A binder at this site on bacterial 7,8-dihydroneopterin aldolase has to suit a chemically mixed surface. One helix presents an arginine and glutamates among small alanines and a glycine, then gives way to a loop containing phenylalanine and proline. Charges, nonpolar patches and exposed backbone all lie close together.

The binder is an antibody Fv with a heavy chain (HC) and a light chain (LC), numbered sequentially along each chain rather than by an antibody scheme. Every structure and binding verdict here comes from computation, and none from experiment.

Target sequence: MDTIYLTDLRLEATLGVPAWERALPQPVRLDLELEVELAAAGASDDVADTVDYAAVTERLRAVAADGEYRLLEALAERLAATVLGEFPVAAARLRLDKSGAVPGCGPTGVAIRREAG

Starting design: VH: DVQLQESGPSLVKPSQTLSLTCSVTGDSMTYQPVSWIRKFPGNRLEYMGYVYFDGDTGYNPSLKSRISITRDTSKNQYYLDLNSVTTEDTATYYCANGILEYWGQGTLVTVSA VL: DIVLTQSPATLSVTPGNSVSLSCRASQSVGQKLHWYQQKSHESPRLLIKFINQRMSGIPSRFSGSGSGTDFTLSINSVETEDFGMYFCQQNKDPISTFGGGTKLEIK

Backbone model:
């Protein structure tokens, strides 16, 4: 099982429990690991390019930008559902961080792993 | 596993609204989207649209003026409303999970005077 | 708006023989091409996702191949339970569409 990873992907998301926090987008940082079931049988260089990283990042940015979420957990679940439904991966591990949620604390966030099927 | 089941009327008159319910059990009721697809007489399939748990929807442009897909998170139910139906909307209607791996059994809806 | 053209419309085969079903897209769909089987009075069944990823429980005689705009579903040694309709589907933006189907029938 191969793993593809993307680190420090910057997203803009509408987040927060109070409605006024959702008035402006907030930066969220994503680390993403994709477990792939590609090309077990003798794949060429062409098969190794079957997961389009640029398309993944573009799609996740759009989902984050277009949605509105109270909880970072809900955003994480939606991003996971998007990757697993739209790209040829067996599982996805996501870590989302945002800063400033807790005074005196660095970034806080959530990490999840979800499997296809 | 996921199980989906469509329910609703089997006969609808022209100009009325077709309303169907998809009842979902299993993991998709939390975070996976639900899609609606219909099969016309003659074996043509048409993707109608989807809804995610967060309310995000997408609709087939040919239906966009008449279609609404919603959900009730407390009941794990997903709803299709299709307004102003004609006999051309006669089809078997299915709900399915987001990658269309699990499908309901389908419900035939006939639009007839 | 991506049109999927399936050919042939009907394919007659004697059980035990192998067949190939074609799906051609009007523009590239990348990897987002999927194959379904639908038997009479049943719901569609996802066979292969993302060109060549066979779903759990699907017999190994089914395989998918292709890239870009030209895709093939292959069935080695067709069995009597394989007769029915086969559809390809793309889900690249902006909308998902299905091909018109290929009917696989006994010769």
């Amino acid at each position: 099982m191969d793993t593809i990873y993307l680190t420090d992907l910057r997203l803009e998301a509408t987040l927060g429990v109070p409605a006024w926090e959702r008035a402006l987008p907030q930066p969220v940082r994503l680390d993403l690991e994709l477990e792939v079931e590609l090309a077990a049988a003798g794949a060429s260089d062409d098969v190794a390019d079957t997961v389009d990283y640029a398309a993944v990042t573009e799609r996740l940015r759009a989902v984050a930008a277009d949605g509105e979420y109270r909880l970072l957990e809900a955003l994480a679940e939606r991003l996971a559902a998007t990757v697993l439904g739209e790209f040829p991966v067996a599982a996805a591990r996501l870590r989302l961080d945002k800063s400033g949620a807790v005074p005196g604390c660095g970034p806080t966030g959530v990490a999840i792993r979800r499997e296809a099927g | 596993d996921v199980q989906l089941q469509e329910s609703g009327p089997s006969l609808v008159k022209p100009s009325q609204t077709l309303s169907l319910t998809c009842s979902v059990t299993g993991d998709s009721m939390t975070y996976q989207p639900v899609s609606w697809i219909r099969k016309f007489p003659g074996n043509r399939l048409e993707y109608m649209g989807y809804v995610y748990f967060d309310g995000d929807t997408g609709y087939n442009p040919s239906l966009k003026s008449r279609i609404s897909i919603t959900r009730d998170t407390s009941k794990n139910q997903y709803y299709l409303d299709l307004n102003s139906v004609t006999t051309e909307d006669t089809a078997t209607y299915y709900c399915a999970n987001g990658i269309l791996e699990y499908w309901g059994q389908g419900t035939l809806v006939t639009v007839s005077a | 708006d991506i049109v999927l053209t399936q050919s042939p419309a009907t394919l007659s085969v004697t059980p035990g023989n192998s067949v190939s079903l074609s799906c051609r897209a009007s523009q590239s769909v990348g990897q987002k091409l999927h194959w379904y089987q639908q038997k009479s009075h049943e719901s569609p069944r996802l066979l292969i996702k993302f060109i060549n990823q066979r779903m759990s429980g699907i017999p190994s005689r089914f395989s998918g191949s292709g890239s870009g705009t030209d895709f093939t579903l292959s069935i080695n040694s067709v069995e009597t339970e394989d007769f029915g309709m086969y559809f390809c589907q793309q889900n690249k933006d902006p909308i998902s569409t299905f091909g018109g189907g290929t009917k696989l029938e006994i010769k």

Each variant is made from, and compared with, the best design so far, called the working design.

## Variant 1: HC 52 and LC 32

HC Tyr52, in CDR-H2, rests against target Arg78, and LC Lys32, in CDR-L1, lies against target Glu86. What happens with HC Tyr52 to Arg and LC Lys32 to Met?

The modelled interaction gets much weaker, and the starting design stays. No reliable binding arrangement emerges. The new arginine may repel Arg78, while methionine removes a positive charge near Glu86, but the two effects cannot be separated.

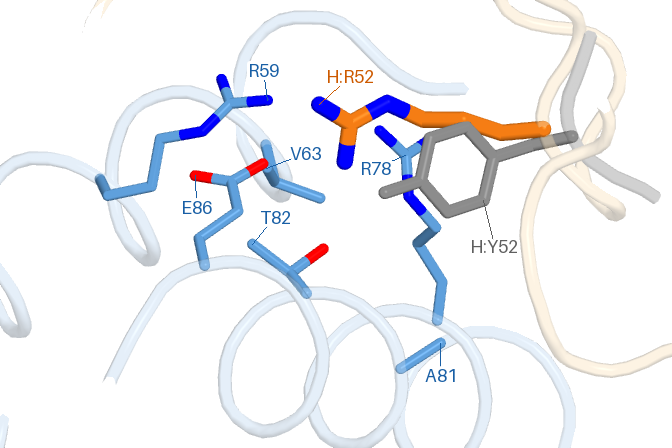
HC Tyr52 to Arg is laid onto the earlier pose near target Arg78, Ala81 and Thr82, with the old side chain gray, the new one orange and target residues blue. Each close-up shows one of several predicted models, with close polar atoms joined by dashes; a bond that most other predictions lack is treated as absent in the text.

## Variant 2: HC 52 and LC 53

HC Tyr52 still meets target Arg78, while LC Gln53, in CDR-L2, touches target Pro88. How does the design fare with HC Tyr52 to Trp and LC Gln53 to Arg?

It ranks higher and becomes the working design. Trp52 reaches target Ala81 as well as Arg78, and LC Arg53 keeps the Pro88 contact. HC Asp54 settles against Arg78, although HC Phe53 loses touch with target Glu77. The larger indole ring plausibly covers more of the helix, but either mutation could contribute.

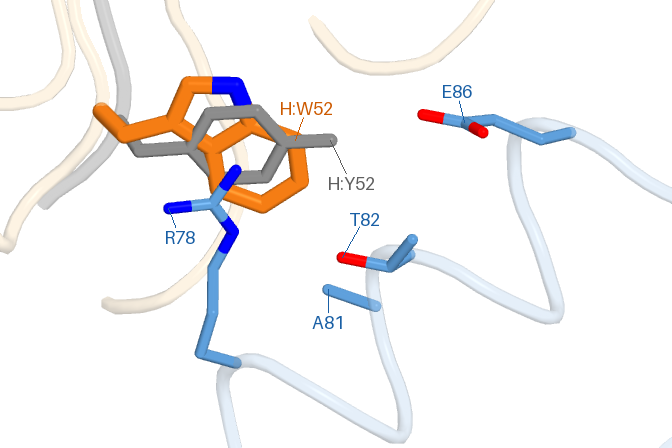
HC Tyr52 to Trp is shown with target Arg78, Ala81, Thr82 and Glu86.

## Variant 3: LC 50 and LC 91

LC Phe50, in CDR-L2, lies across target Glu86, Phe87 and Pro88, where the helix ends. LC Asn91, in CDR-L3, only grazes target Gly85. What follows from LC Phe50 to Tyr with LC Asn91 to Val?

The pair is predicted to diminish binding sharply and is dropped. The complex cannot be modelled with confidence. Tyrosine may bring a hydroxyl where it has no partner, and valine gives up an amide that could hydrogen-bond to the target backbone.

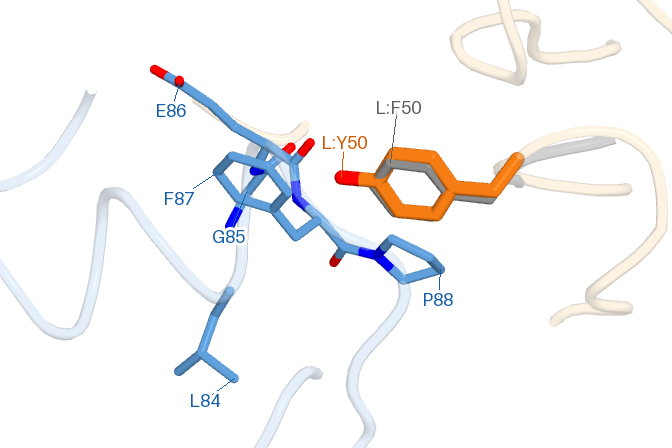
LC Phe50 to Tyr is laid onto the earlier pose beside target Glu86, Phe87 and Pro88.

## Variant 4: HC 54 and LC 53

HC Asp54, in CDR-H2, hydrogen-bonds to target Tyr69 and forms a salt bridge with target Arg78. LC Arg53 rests on target Pro88. What is the effect of HC Asp54 to Tyr and LC Arg53 to Leu?

This variant ranks far lower, so the working design stands. Its placement on the target is uncertain. Leucine is a reasonable neighbour for proline, so the likelier cause is replacing a small, well-paired carboxylate with a bulky neutral ring.

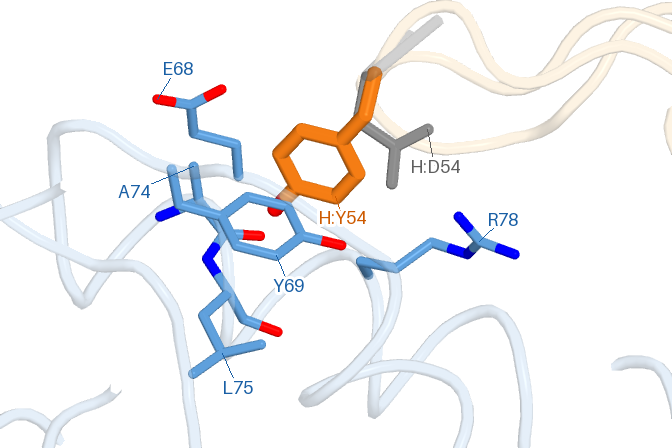
HC Asp54 to Tyr is laid onto the earlier pose near target Tyr69 and Arg78.

## Variant 5: HC 29 and LC 53

HC Met29, in CDR-H1, makes no consistent contact with the target, whereas LC Arg53 touches target Pro88. Where do HC Met29 to Ser and LC Arg53 back to Gln leave the design?

The modelled interaction gets weaker, and neither mutation is kept. Ser29 also stays clear of the target, and Gln53 only brushes Pro88. Arginine's longer side chain may reach the proline better, though losing methionine could also unsettle CDR-H1 from within.

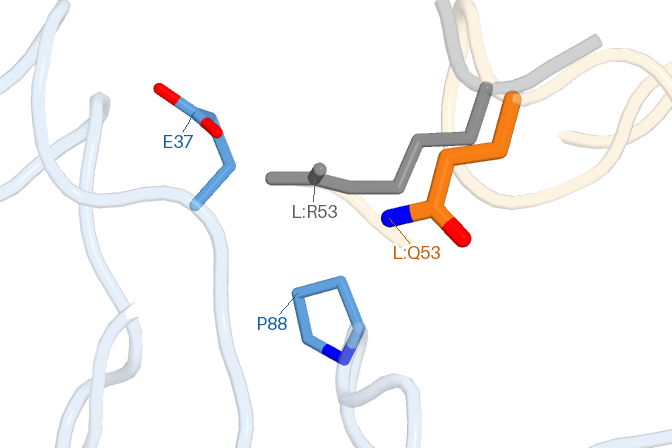
LC Arg53 to Gln is shown with target Glu37 and Pro88.

## Variant 6: HC 53 and HC 99

HC Phe53, in CDR-H2, sits against target Ala74 and Arg78, and HC Ile99, in CDR-H3, covers target Gly85. What comes of HC Phe53 to Asp with HC Ile99 to Asn?

Together they are expected to reduce affinity greatly, and both are discarded. No dependable pose is found. Aspartate might seem a match for Arg78, but that residue already has two acidic partners. Both mutations remove nonpolar cover from the helix, which probably matters more.

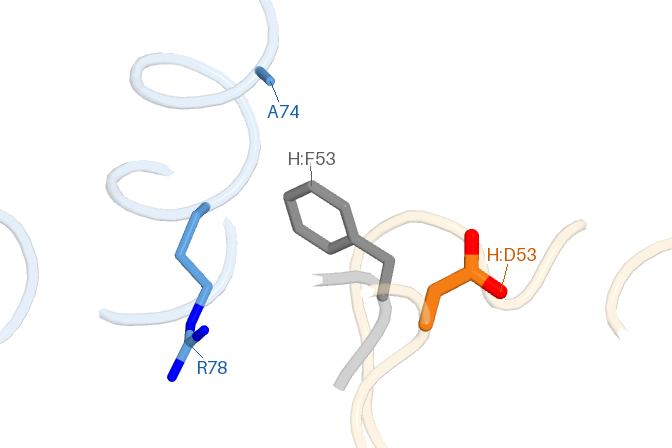
HC Phe53 to Asp is shown with target Ala74 and Arg78.

## Variant 7: LC 32 and LC 50

LC Lys32 lies against target Glu86 and hydrogen-bonds to its backbone, while LC Phe50 spans target Glu86, Phe87 and Pro88. How do LC Lys32 to His and LC Phe50 to Tyr compare with the working design?

They rank far lower and are not carried forward. The binding geometry is left unresolved. Histidine may be poorly shaped for the backbone hydrogen bond. Tyr50 has now appeared in two much weaker variants, which casts suspicion on its hydroxyl without isolating it.

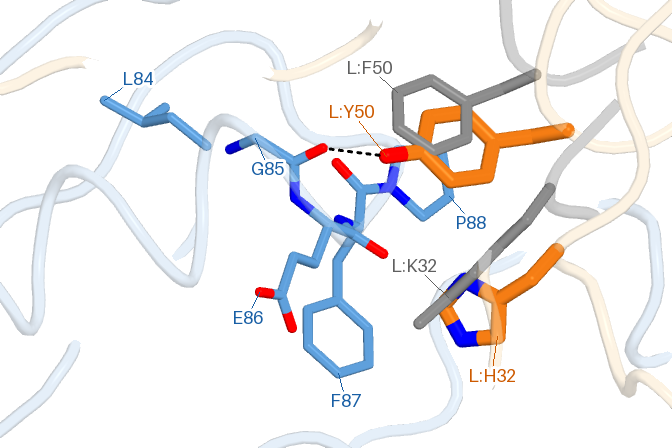
LC Phe50 to Tyr and LC Lys32 to His are shown around target Gly85, Glu86, Phe87 and Pro88.

## Variant 8: HC 53, HC 99 and LC 53

HC Phe53 contacts target Ala74 and Arg78, HC Ile99 meets target Gly85, and LC Arg53 meets target Pro88. What results from HC Phe53 to Pro, HC Ile99 to Thr and LC Arg53 to Tyr?

Predicted binding falls steeply, leaving the working design unchanged. The model offers no trustworthy complex. Proline removes the aromatic ring and may distort CDR-H2, while threonine is smaller and more polar than isoleucine. Any effect of the LC tyrosine is hidden among these changes.

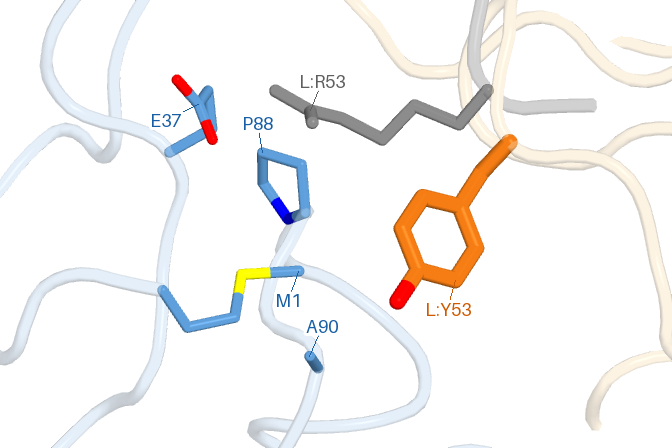
LC Arg53 to Tyr is shown near target Glu37, Pro88 and Ala90.

## Variant 9: HC 54 and HC 56

HC Asp54 and HC Asp56, both in CDR-H2, form salt bridges with target Arg78, and Asp54 also hydrogen-bonds to target Tyr69. What do HC Asp54 to Asn and HC Asp56 to Pro do?

The modelled interaction becomes far weaker, and the variant is set aside. It has no well-defined pose. Asparagine preserves size and some hydrogen bonding, but Arg78 loses both its counter-charges. That is a likely cause, and proline may strain the loop as well.

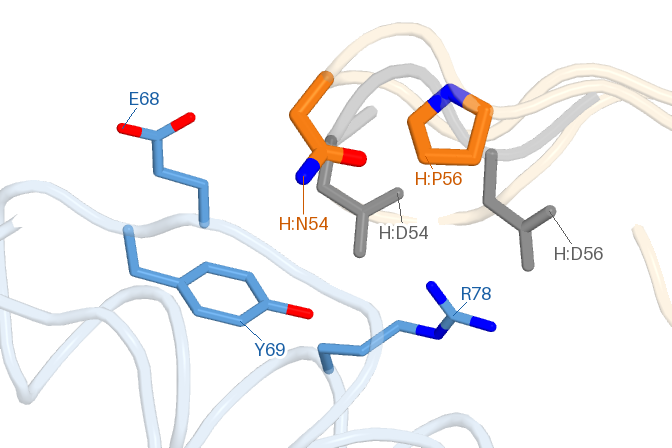
HC Asp54 to Asn and HC Asp56 to Pro are laid onto the earlier pose near target Tyr69 and Arg78.

## Variant 10: HC 31, HC 101 and LC 50

HC Tyr31, in CDR-H1, leans on target Glu77, and HC Glu101, in CDR-H3, just reaches target Gly117. LC Phe50 covers target Glu86 through Pro88. What happens with HC Tyr31 to Pro, HC Glu101 to Gly and LC Phe50 to Gly?

The three are predicted to diminish binding severely, and none is kept. The antibody cannot be placed reliably. Two aromatic contacts disappear at once, which probably outweighs the loss of the marginal glutamate contact.

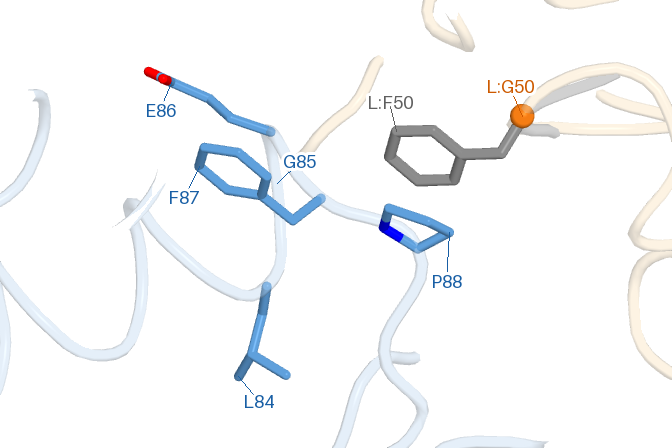
LC Phe50 to Gly is laid onto the earlier pose beside target Glu86, Phe87 and Pro88.

## Variant 11: HC 54, HC 56 and HC 101

HC Asp54 and Asp56 pair with target Arg78, Asp54 also engages target Tyr69, and HC Glu101 skims target Gly117. How does the design respond to HC Asp54 to Tyr, HC Asp56 to Leu and HC Glu101 to Asp?

It ranks far lower, and the working design holds. Again no credible arrangement appears. Arg78 is left without its acidic partners, this time with no proline involved, which strengthens the inference that charge pairing matters here.

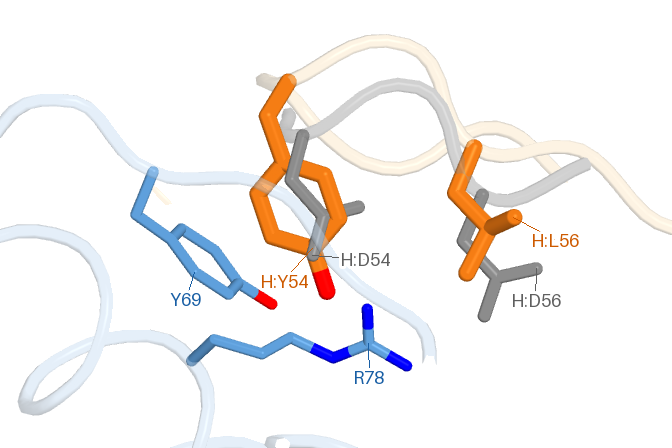
HC Asp54 to Tyr and HC Asp56 to Leu are laid onto the earlier pose by target Tyr69 and Arg78.

## Variant 12: HC 100 and LC 52

Neither HC Leu100, in CDR-H3, nor LC Asn52, in CDR-L2, touches the target consistently. What is the result of HC Leu100 to Asn with LC Asn52 to Ser?

The pair is expected to enhance affinity, and both mutations enter the working design. Neither new residue makes a lasting target contact, though HC Trp52 now also reaches target Thr82. A subtle shift in the loops is possible, but the contacts do not clearly explain the gain.

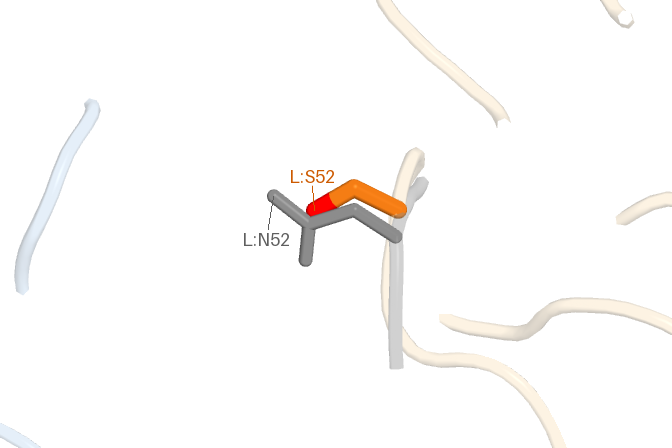
LC Asn52 to Ser is shown with no target residue close enough to be drawn.

## Variant 13: HC 53 and LC 50

In this working design, HC Phe53 touches target Ala74, Glu77 and Arg78, and LC Phe50 touches target Glu86, Phe87 and Pro88. What follows from HC Phe53 to Tyr and LC Phe50 to Ile?

The modelled interaction gets much weaker, so both phenylalanines stay. No pose can be trusted. Isoleucine is nonpolar but lacks a broad, flat face to lay over the loop, and tyrosine's hydroxyl may fit poorly against the helix. Either could be responsible.

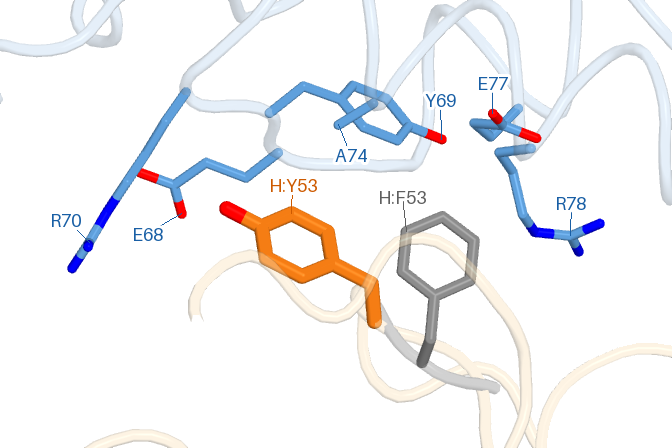
HC Phe53 to Tyr is shown among target Tyr69, Ala74, Glu77 and Arg78.

## Variant 14: HC 101, LC 32 and LC 50

HC Glu101 has a faint contact with target Gly117, LC Lys32 hydrogen-bonds to the backbone of target Glu86, and LC Phe50 covers target Glu86 through Pro88. What comes of HC Glu101 to Asn, LC Lys32 to Asn and LC Phe50 to Trp?

The combination is predicted to boost binding and becomes the working design. Trp50 extends the covered patch to target Gly85, Asn32 keeps the Glu86 backbone bond, and LC Asn91 gains one to the Gly85 backbone. Asn101 has no regular target contact. HC Trp52 loses Thr82, and LC Arg53 loses its hydrogen bond and packing with Pro88.

A broader ring flanked by small amides seems to suit the helix end, although no single mutation can take the credit. Evidently position 50 has room for a larger ring, and position 32 need not be charged.

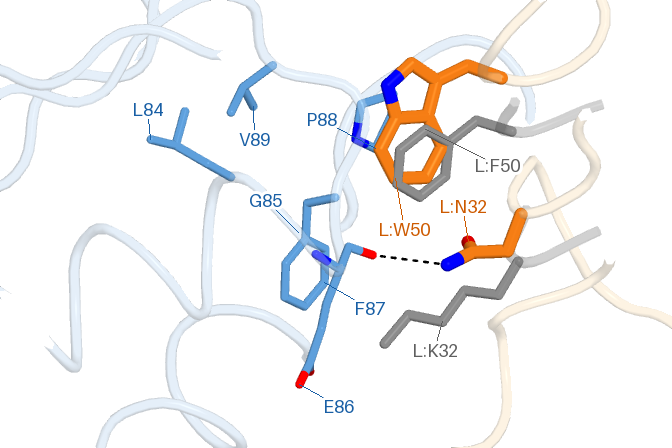
LC Phe50 to Trp and LC Lys32 to Asn are shown with target Gly85, Glu86, Phe87 and Pro88.

## Variant 15: HC 53 and LC 53

HC Phe53 rests against target Ala74 and Arg78, while LC Arg53 now only grazes target Val89. How do HC Phe53 to Tyr and LC Arg53 to Asp fare?

The variant ranks far lower and is dropped. Neither new residue holds a contact with the target. Losing the ring's grip on the helix is a plausible cause, consistent with the earlier HC Tyr53 variant, but the LC charge reversal may also be unfavourable on this acid-rich target.

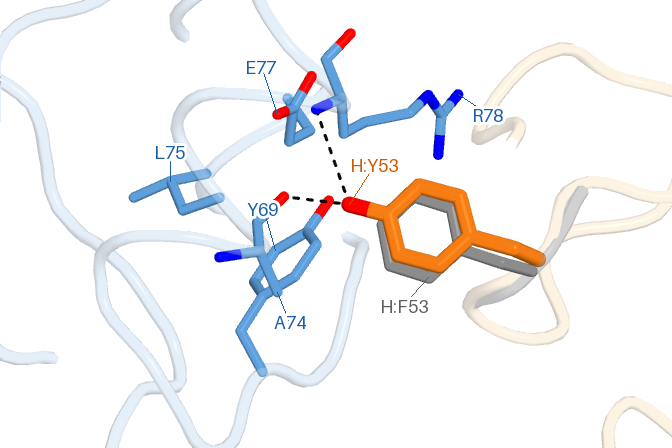
HC Phe53 to Tyr is shown with target Tyr69, Ala74, Glu77 and Arg78.

## The overall best design

Variant 14 is the best overall, ranking far higher than the start, with a confidently predicted interface. It carries HC Tyr52 to Trp, Leu100 to Asn and Glu101 to Asn, together with LC Lys32 to Asn, Phe50 to Trp, Asn52 to Ser and Gln53 to Arg.

Final design: VH: DVQLQESGPSLVKPSQTLSLTCSVTGDSMTYQPVSWIRKFPGNRLEYMGYVWFDGDTGYNPSLKSRISITRDTSKNQYYLDLNSVTTEDTATYYCANGINNYWGQGTLVTVSA VL: DIVLTQSPATLSVTPGNSVSLSCRASQSVGQNLHWYQQKSHESPRLLIKWISRRMSGIPSRFSGSGSGTDFTLSINSVETEDFGMYFCQQNKDPISTFGGGTKLEIK

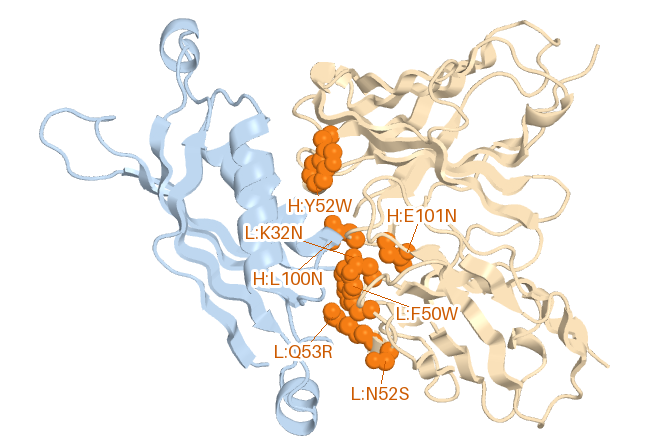
The whole final complex shows the target in pale blue, the binder in pale orange and the side chains that differ from the start as orange spheres.

## What this target wants

Around target Arg78, the predictions favor both acidic and aromatic partners. HC Asp54 and Asp56 supply the salt bridges, and Asp54 also hydrogen-bonds to target Tyr69. HC Trp52 and Phe53 lie against the arginine and target Ala81 and Ala74, respectively. Further along the helix, HC Tyr31 meets target Glu77, and nonpolar HC Ile99 covers target Ala81 and Gly85.

At the helix end, they favor a broad aromatic side chain, LC Trp50, over target Gly85 through Pro88. Neutral amides bond to the nearby target backbone: LC Asn32 to Glu86, LC Asn91 to Gly85, and LC Gln31 to Ala48 and Thr50.

The predictions argue against removing the aspartates, placing arginine at HC 52, or making the nonpolar contacts smaller or more polar. Even tyrosine in place of phenylalanine, at HC 53 or LC 50, appears only in much lower-ranked variants. Because every variant combines mutations, these preferences are inferences from recurring patterns.